# Tuning a minibinder against a lipocalin-like domain-containing protein

The target is a lipocalin-like domain-containing protein, or one domain of it: MAITNTAIVDTTSKYIVQSKGIKDETDQIVVDAEKLSSGTNQSKVCLIECHFQIKGTGTLKLSAESETNDLSFTGNGKYGLRPDELKFGDDKIIKLTTDSNVESYLLITEFRRK

The starting design is a 65-residue minibinder: QSEEEYEERNGRLIMRVMFQRWQRKVNAGEASPADAPPQPTPAQASRATLREYEREDREYRRRYQ

The predicted pose of the binder on its target:
């Protein structure tokens, strides 16, 4: 089963997307900045915050090519970064991976476009 | 510019309300996170629907601060 993404906001400055899926998803694309409306090969995104609901005991990870460490989420919650603590602050593609203990998930992510 | 501001403001409102609604269903054991319906965009929502969402969001904040 692959990630299902639904764009809520896609403007020149913001991208908000609903992502949902299940266990055993690997490197699924949450956002590809180049493919957003008016995107170019210079387009990048900054993660502003995300809201997550994860059923089961598993871990949902967000990753980016330019980052050595992933963001990992379990359970239900909200992750919002202050500007001076941003992870994934200058990336083209953000990816999602779920382990075998994620029964299902809903993730809503807000990006600032750059 | 003003169209983008409208879309961004109302998109965040829709996101908050729809997430709150689905969270309650999942917490009650009535739904799975992955079964959440696609959220409507700001362009798809009527003004009456947006007013309803504003009232609902105000009620949530009042109740839960």
């Amino acid at each position: 089963m692959a990630i299902t993404n639904t764009a809520i906001v896609d403007t020149t400055s913001k991208y908000i997307v609903q992502s949902k899926g299940i266990k055993d998803e690997t490197d699924q694309i949450v956002v590809d900045a180049e493919k957003l409306s008016s995107g170019t090969n210079q387009s990048k995104v900054c993660l502003i915050e995300c809201h997550f609901q994860i059923k089961g005991t598993g871990t949902l990870k967000l990753s980016a090519e330019s980052e050595t460490n992933d963001l990992s989420f379990t359970g239900n919650g909200k992750y919002g970064l202050r500007p001076d603590e941003l992870k994934f602050g200058d990336d083209k593609i953000i990816k999602l991976t779920t382990d075998s203990n994620v029964e299902s998930y809903l993730l809503i992510t807000e990006f600032r476009r750059k | 510019q003003s169209e983008e501001e409208y879309e961004e403001r109302n998109g965040r409102l829709i996101m908050r309300v729809m997430f709150q609604r689905w969270q309650r269903k999942v917490n009650a054991g009535e739904a799975s996170p992955a079964d959440a319906p696609p959220q409507p965009t700001p362009a798809q929502a009527s003004r009456a629907t947006l007013r309803e969402y504003e009232r609902e969001d105000r009620e949530y904040r009042r109740r839960y601060q």

The site spans several target strands and a loop at Thr11, Thr12 and Ser13. The binder's first helix runs from that loop across the target's His51, Gln53, Leu106 and Ile108, and a binder loop then passes the target's Lys20, Gln18 and Ile8. All structures and outcomes here are computed predictions, not measurements.

## Variant 1: Q23L

Gln23, in the binder's first helix, rests against the target's Gln53. Replacing it with leucine is expected to hurt badly. No reliable bound arrangement emerges, so contacts cannot explain the loss.

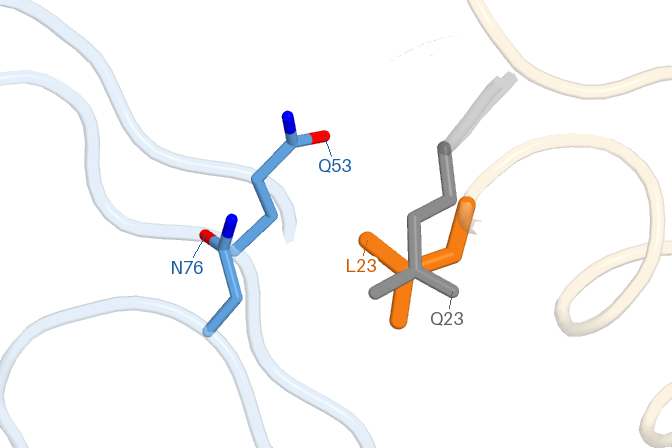
Q23L beside target Gln53 and Asn76, with the old side chain gray, the new one orange and target residues blue. Dashes in these pictures mark polar contacts in a single prediction; some don't hold up in repeat predictions, and the text doesn't count them.

## Variant 2: P33M

The binder's Pro33 nestles among the target's Gln53, Lys55, Ser104, Tyr105 and Leu106. Methionine here is expected to reduce affinity sharply. The complex becomes uncertain, perhaps because proline's compact ring both fits this hollow and stiffens the binder loop.

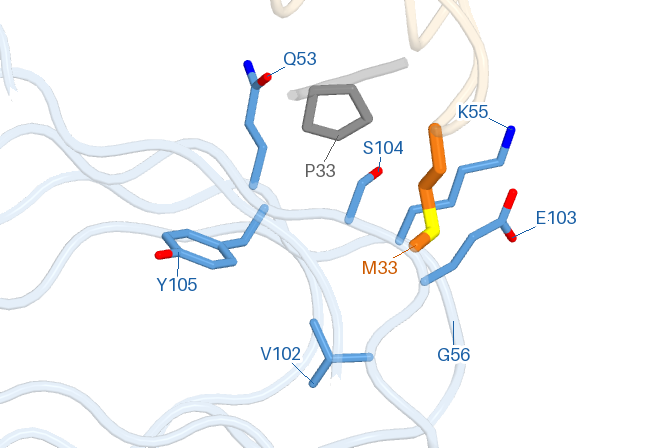
P33M superimposed on the earlier design's pose, near target Gln53, Lys55, Ser104 and Tyr105.

## Variant 3: E7M

Early in the binder helix, Glu7 touches the target's Thr11. A change to methionine is expected to hurt greatly, and the binder cannot be placed with confidence. A hydrophobic side chain may be ill suited to this polar target loop.

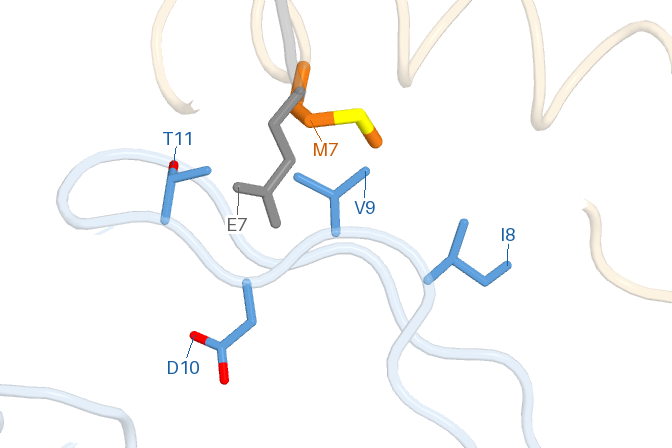
E7M with target Ile8, Val9, Asp10 and Thr11.

## Variant 4: F19M

From the binder helix, Phe19 contacts the target's His51, Phe52, Gln53, Leu106 and Ile108. Substituting methionine is expected to reduce affinity severely. No dependable complex results, suggesting that a flexible chain cannot replace the broad aromatic ring. The starting design remains the best so far.

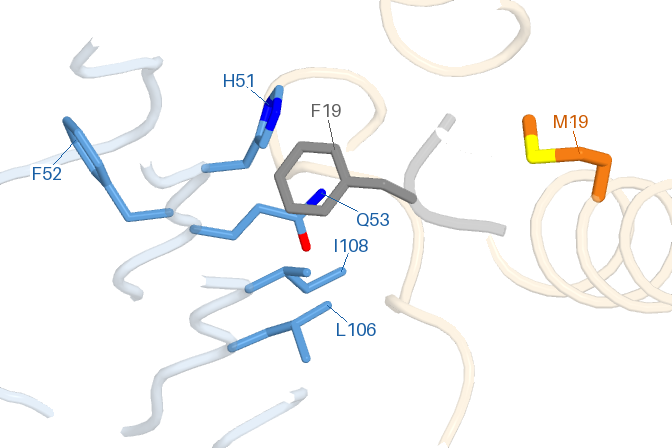
F19M superimposed on the earlier design's pose, among target His51, Phe52, Gln53, Leu106 and Ile108.

## Variant 5: W22Q

One helical turn along, the binder's Trp22 leans on the target's Leu106. Glutamine in its place is expected to enhance affinity, and W22Q is carried forward. Gln22 keeps the contact, while the backbone of binder Phe19 gains a hydrogen bond to target Gln53. The smaller side chain may let the helix settle more favorably.

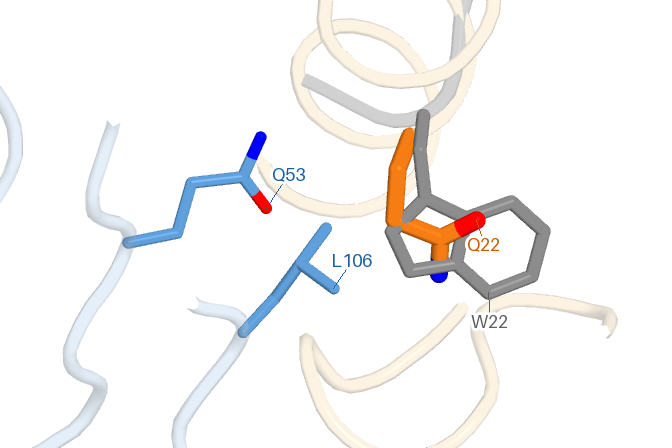
W22Q with target Gln53 and Leu106.

## Variant 6: E7Q and Q23L

In the best design so far, binder Glu7 only grazes target Val9 and Thr11, while binder Gln23 lies against target Gln53 and hydrogen-bonds to it. Changing them to glutamine and leucine, respectively, is expected to help, and both mutations are kept.

Gln7 now rests on Thr11, and Leu23 meets Gln53 without the hydrogen bond. Neither mutation can be credited alone. Since Q23L fares badly in the starting design, its effect seems to depend on W22Q, E7Q or both.

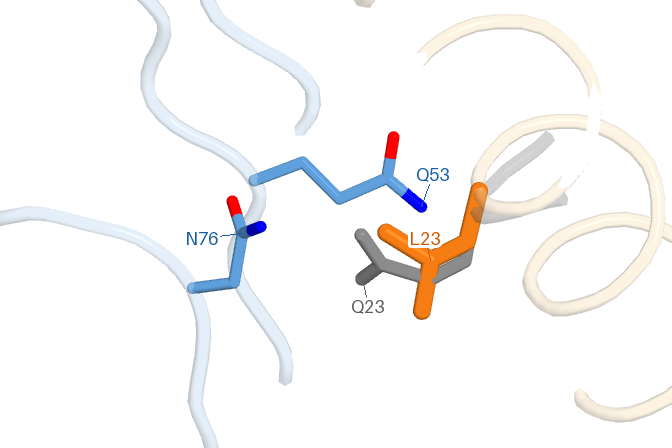
Q23L with target Gln53 and Asn76.

## Variant 7: V26S and P37E

Val26 in the binder helix brushes target Gln53, and the backbone of Pro37 in the binder loop hydrogen-bonds to target Gln18. Introducing serine and glutamate together is expected to hurt substantially.

Ser26 hydrogen-bonds to Gln53, and binder Pro42 reaches target Ile8, but Glu37 loses the backbone bond and scarcely meets Gln18. A loosened loop could outweigh the gains, although the two mutations' effects are not separated.

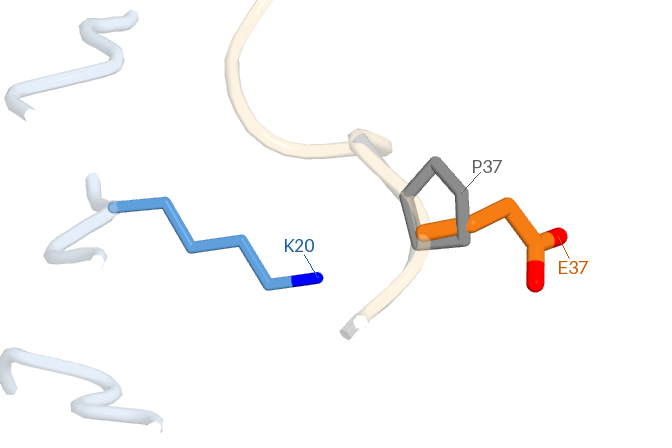
P37E beside target Lys20.

## Variant 8: P33I

Isoleucine replaces binder Pro33 in the hollow between the target's Gln53, Lys55 and Ser104 through Leu106. The mutation is expected to reduce affinity steeply, leaving no trustworthy placement. With methionine also failing here, hydrophobicity appears to be no substitute for proline's shape and rigidity.

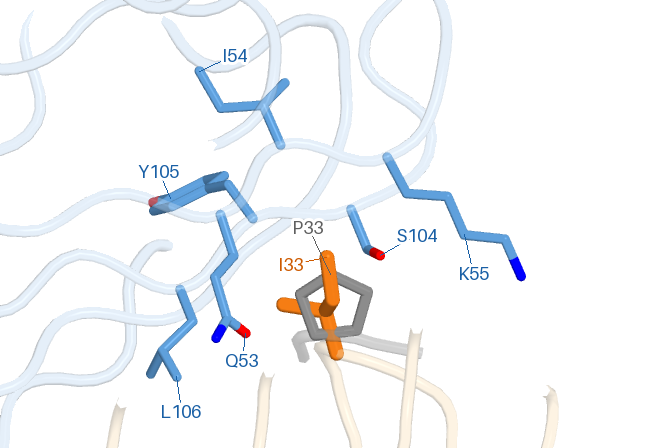
P33I among target Gln53, Lys55, Ser104, Tyr105 and Leu106.

## Variant 9: F19Y and A31I

This variant adds a hydroxyl to binder Phe19, on the target patch around His51 and Ile108, and enlarges Ala31, a binder loop residue with no lasting target contact. The pair is expected to hurt considerably.

Tyr19 hydrogen-bonds to the target backbone at Phe52 and Gly77 and touches target Lys78, but leaves Leu106 and Ile108. Binder Arg12 gains packing against target Glu110, while Ile31 finds no steady partner. The hydroxyl may draw the ring off its hydrophobic seat, though A31I could also contribute.

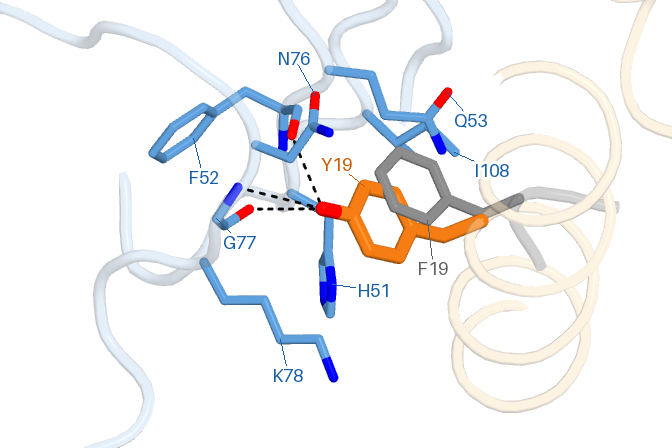
F19Y with target His51, Phe52, Gln53, Gly77, Lys78 and Ile108.

## Variant 10: Q39F

Gln39, in the binder loop, contacts the target's Ile8. Phenylalanine here is expected to enhance affinity greatly, and it joins the best design so far.

Phe39 lies against target Ile8, Gln18 and Ile108, and its backbone hydrogen-bonds to Gln18. Binder Thr41 also comes to rest on Ile8. The ring probably covers hydrophobic surface that glutamine leaves open, securing the loop against the strands.

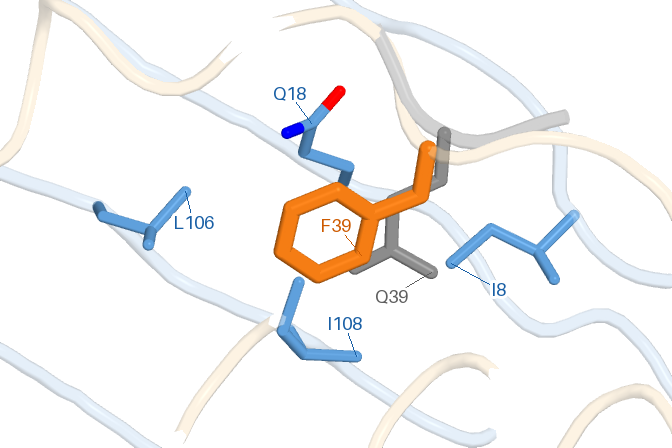
Q39F with target Ile8, Gln18, Leu106 and Ile108.

## Variant 11: A36V

The binder loop's Ala36 touches target Leu106 and hydrogen-bonds through its backbone to target Lys20. Valine is expected to reduce affinity and is not kept. Both interactions persist, so the contacts offer no explanation, though a branched side chain may strain the loop.

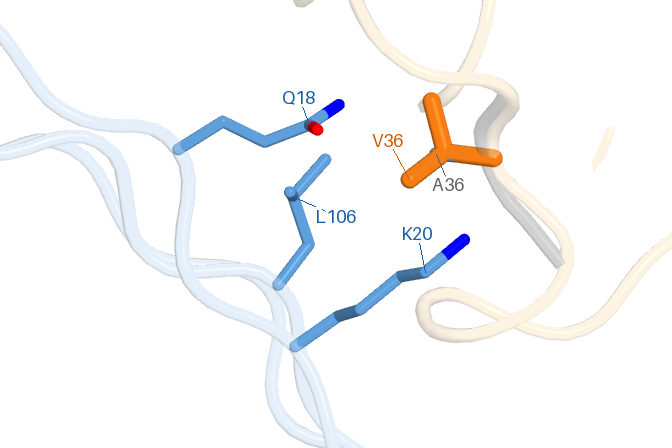
A36V with target Gln18, Lys20 and Leu106.

## Variant 12: S32N

Ser32 of the binder loop now only skims target Ser104. Asparagine is expected to leave affinity about the same and is not adopted. It hydrogen-bonds to target Lys55, and binder Ala34 meets target Gly21. The new bond may merely replace one with water.

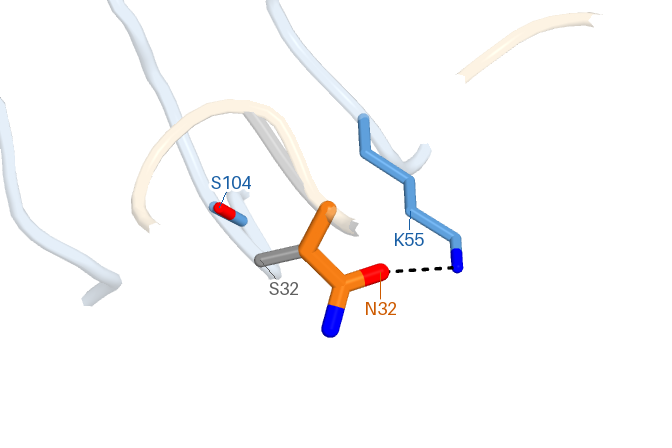
S32N with target Lys55 and Ser104.

## Variant 13: S32H

Histidine replaces the same binder serine, at the fringe of target Ser104. It is expected neither to help nor to hurt appreciably, so serine stays. His32 leans on target Lys55 and hydrogen-bonds to target Glu103, and binder Ala34 again reaches target Gly21. Extra contacts here seem to be worth little.

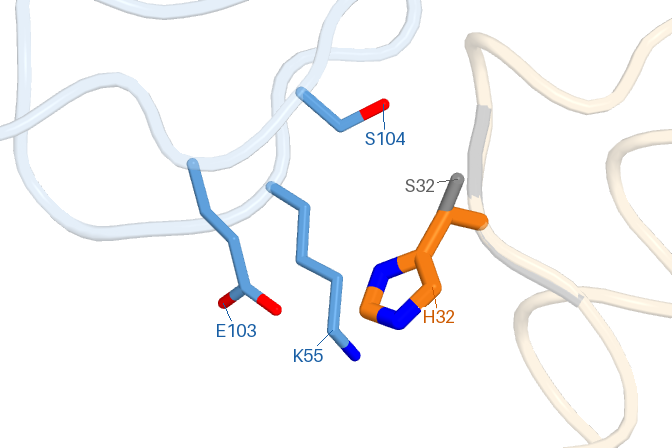
S32H with target Lys55, Glu103 and Ser104.

## Variant 14: E4D

Near the start of the binder helix, Glu4 touches target Thr11 and Thr12, hydrogen-bonding to the latter's side chain and backbone. Shortening it to aspartate is expected to make little difference, and glutamate is retained. Asp4 keeps the Thr11 contact and the bond to Thr12's side chain, which may be enough.

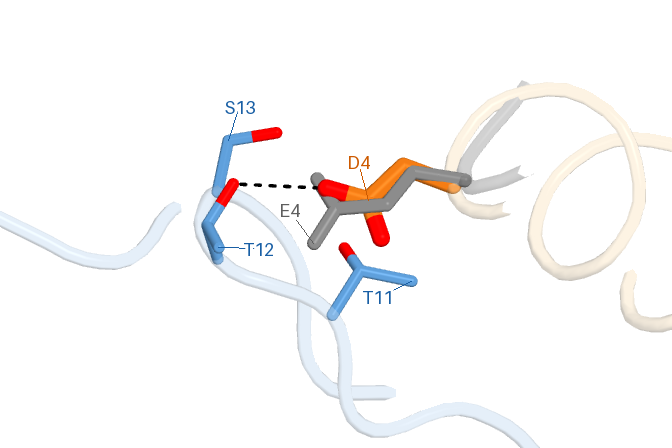
E4D with target Thr11, Thr12 and Ser13.

## Variant 15: A36D

Aspartate replaces binder Ala36, which sits against target Leu106 with its backbone bonded to target Lys20. This is expected to hurt severely.

The Lys20 bond survives, but the Leu106 contact disappears. Binder Pro37 switches its backbone bond from target Gln18 to Lys20, and binder Thr41 leaves target Ile8, although binder Leu23 gains target Asn76. A charge beside hydrophobic Leu106 probably displaces the loop.

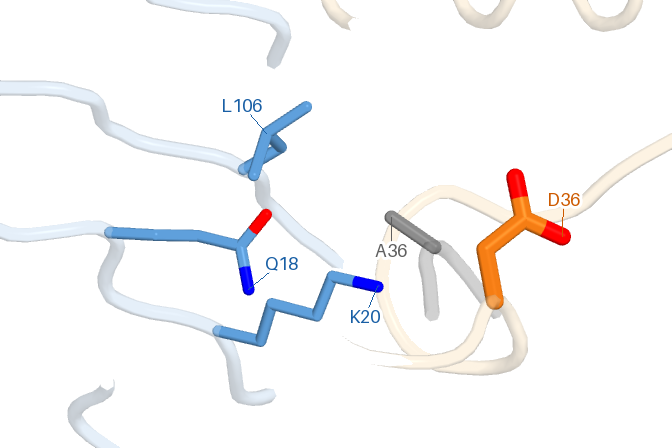
A36D with target Gln18, Lys20 and Leu106.

## Variant 16: P38E

The binder loop's Pro38 lies on target Thr6. With glutamate there, predicted affinity is essentially unchanged, and the mutation is not kept. Glu38 preserves the contact, and binder Leu23 picks up target Asn76. This position apparently does not require proline's ring.

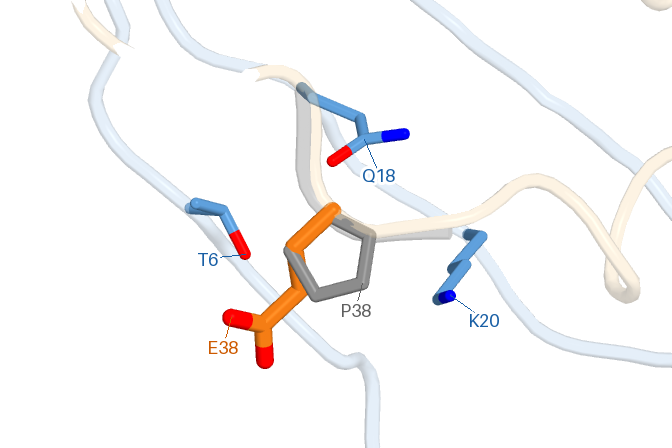
P38E with target Thr6, Gln18 and Lys20.

## The design with E7Q, W22Q, Q23L and Q39F

The overall best design is variant 10: QSEEEYQERNGRLIMRVMFQRQLRKVNAGEASPADAPPFPTPAQASRATLREYEREDREYRRRYQ

Together its mutations are expected to enhance affinity greatly over the start, and its interface is predicted with confidence.

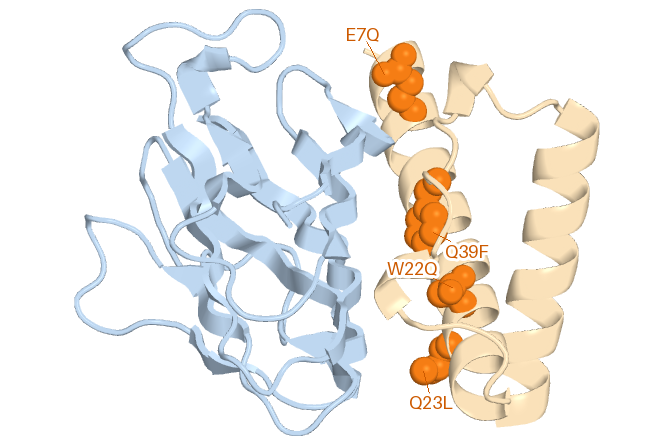
The final complex, with the target pale blue, the binder pale orange and side chains that differ from the start as orange spheres.

## What this target wants from a binder

The predictions favor three nonpolar binder anchors: Phe19 on the target patch around His51, Leu106 and Ile108, Pro33 beside target Tyr105, and Phe39 across target Ile8, Gln18 and Ile108. They also favor a small alanine at binder position 36, and a loop backbone that hydrogen-bonds to target Lys20 and Gln18.

Along the binder helix, glutamine is preferred to tryptophan at 22, and Leu23 is favored only in the company of Gln7 and Gln22. Polar binder residues face the target's threonine loop, with either acid serving at position 4. Binder Glu8 hydrogen-bonds to that loop and binder Arg12 forms a salt bridge with target Glu110, though neither is varied.

Binder positions 32 and 38 tolerate the polar replacements tried, without gain. The predictions disfavor methionine at 7 or 19, larger hydrophobic residues at 33, branching or negative charge at 36, and the pairs V26S with P37E and F19Y with A31I.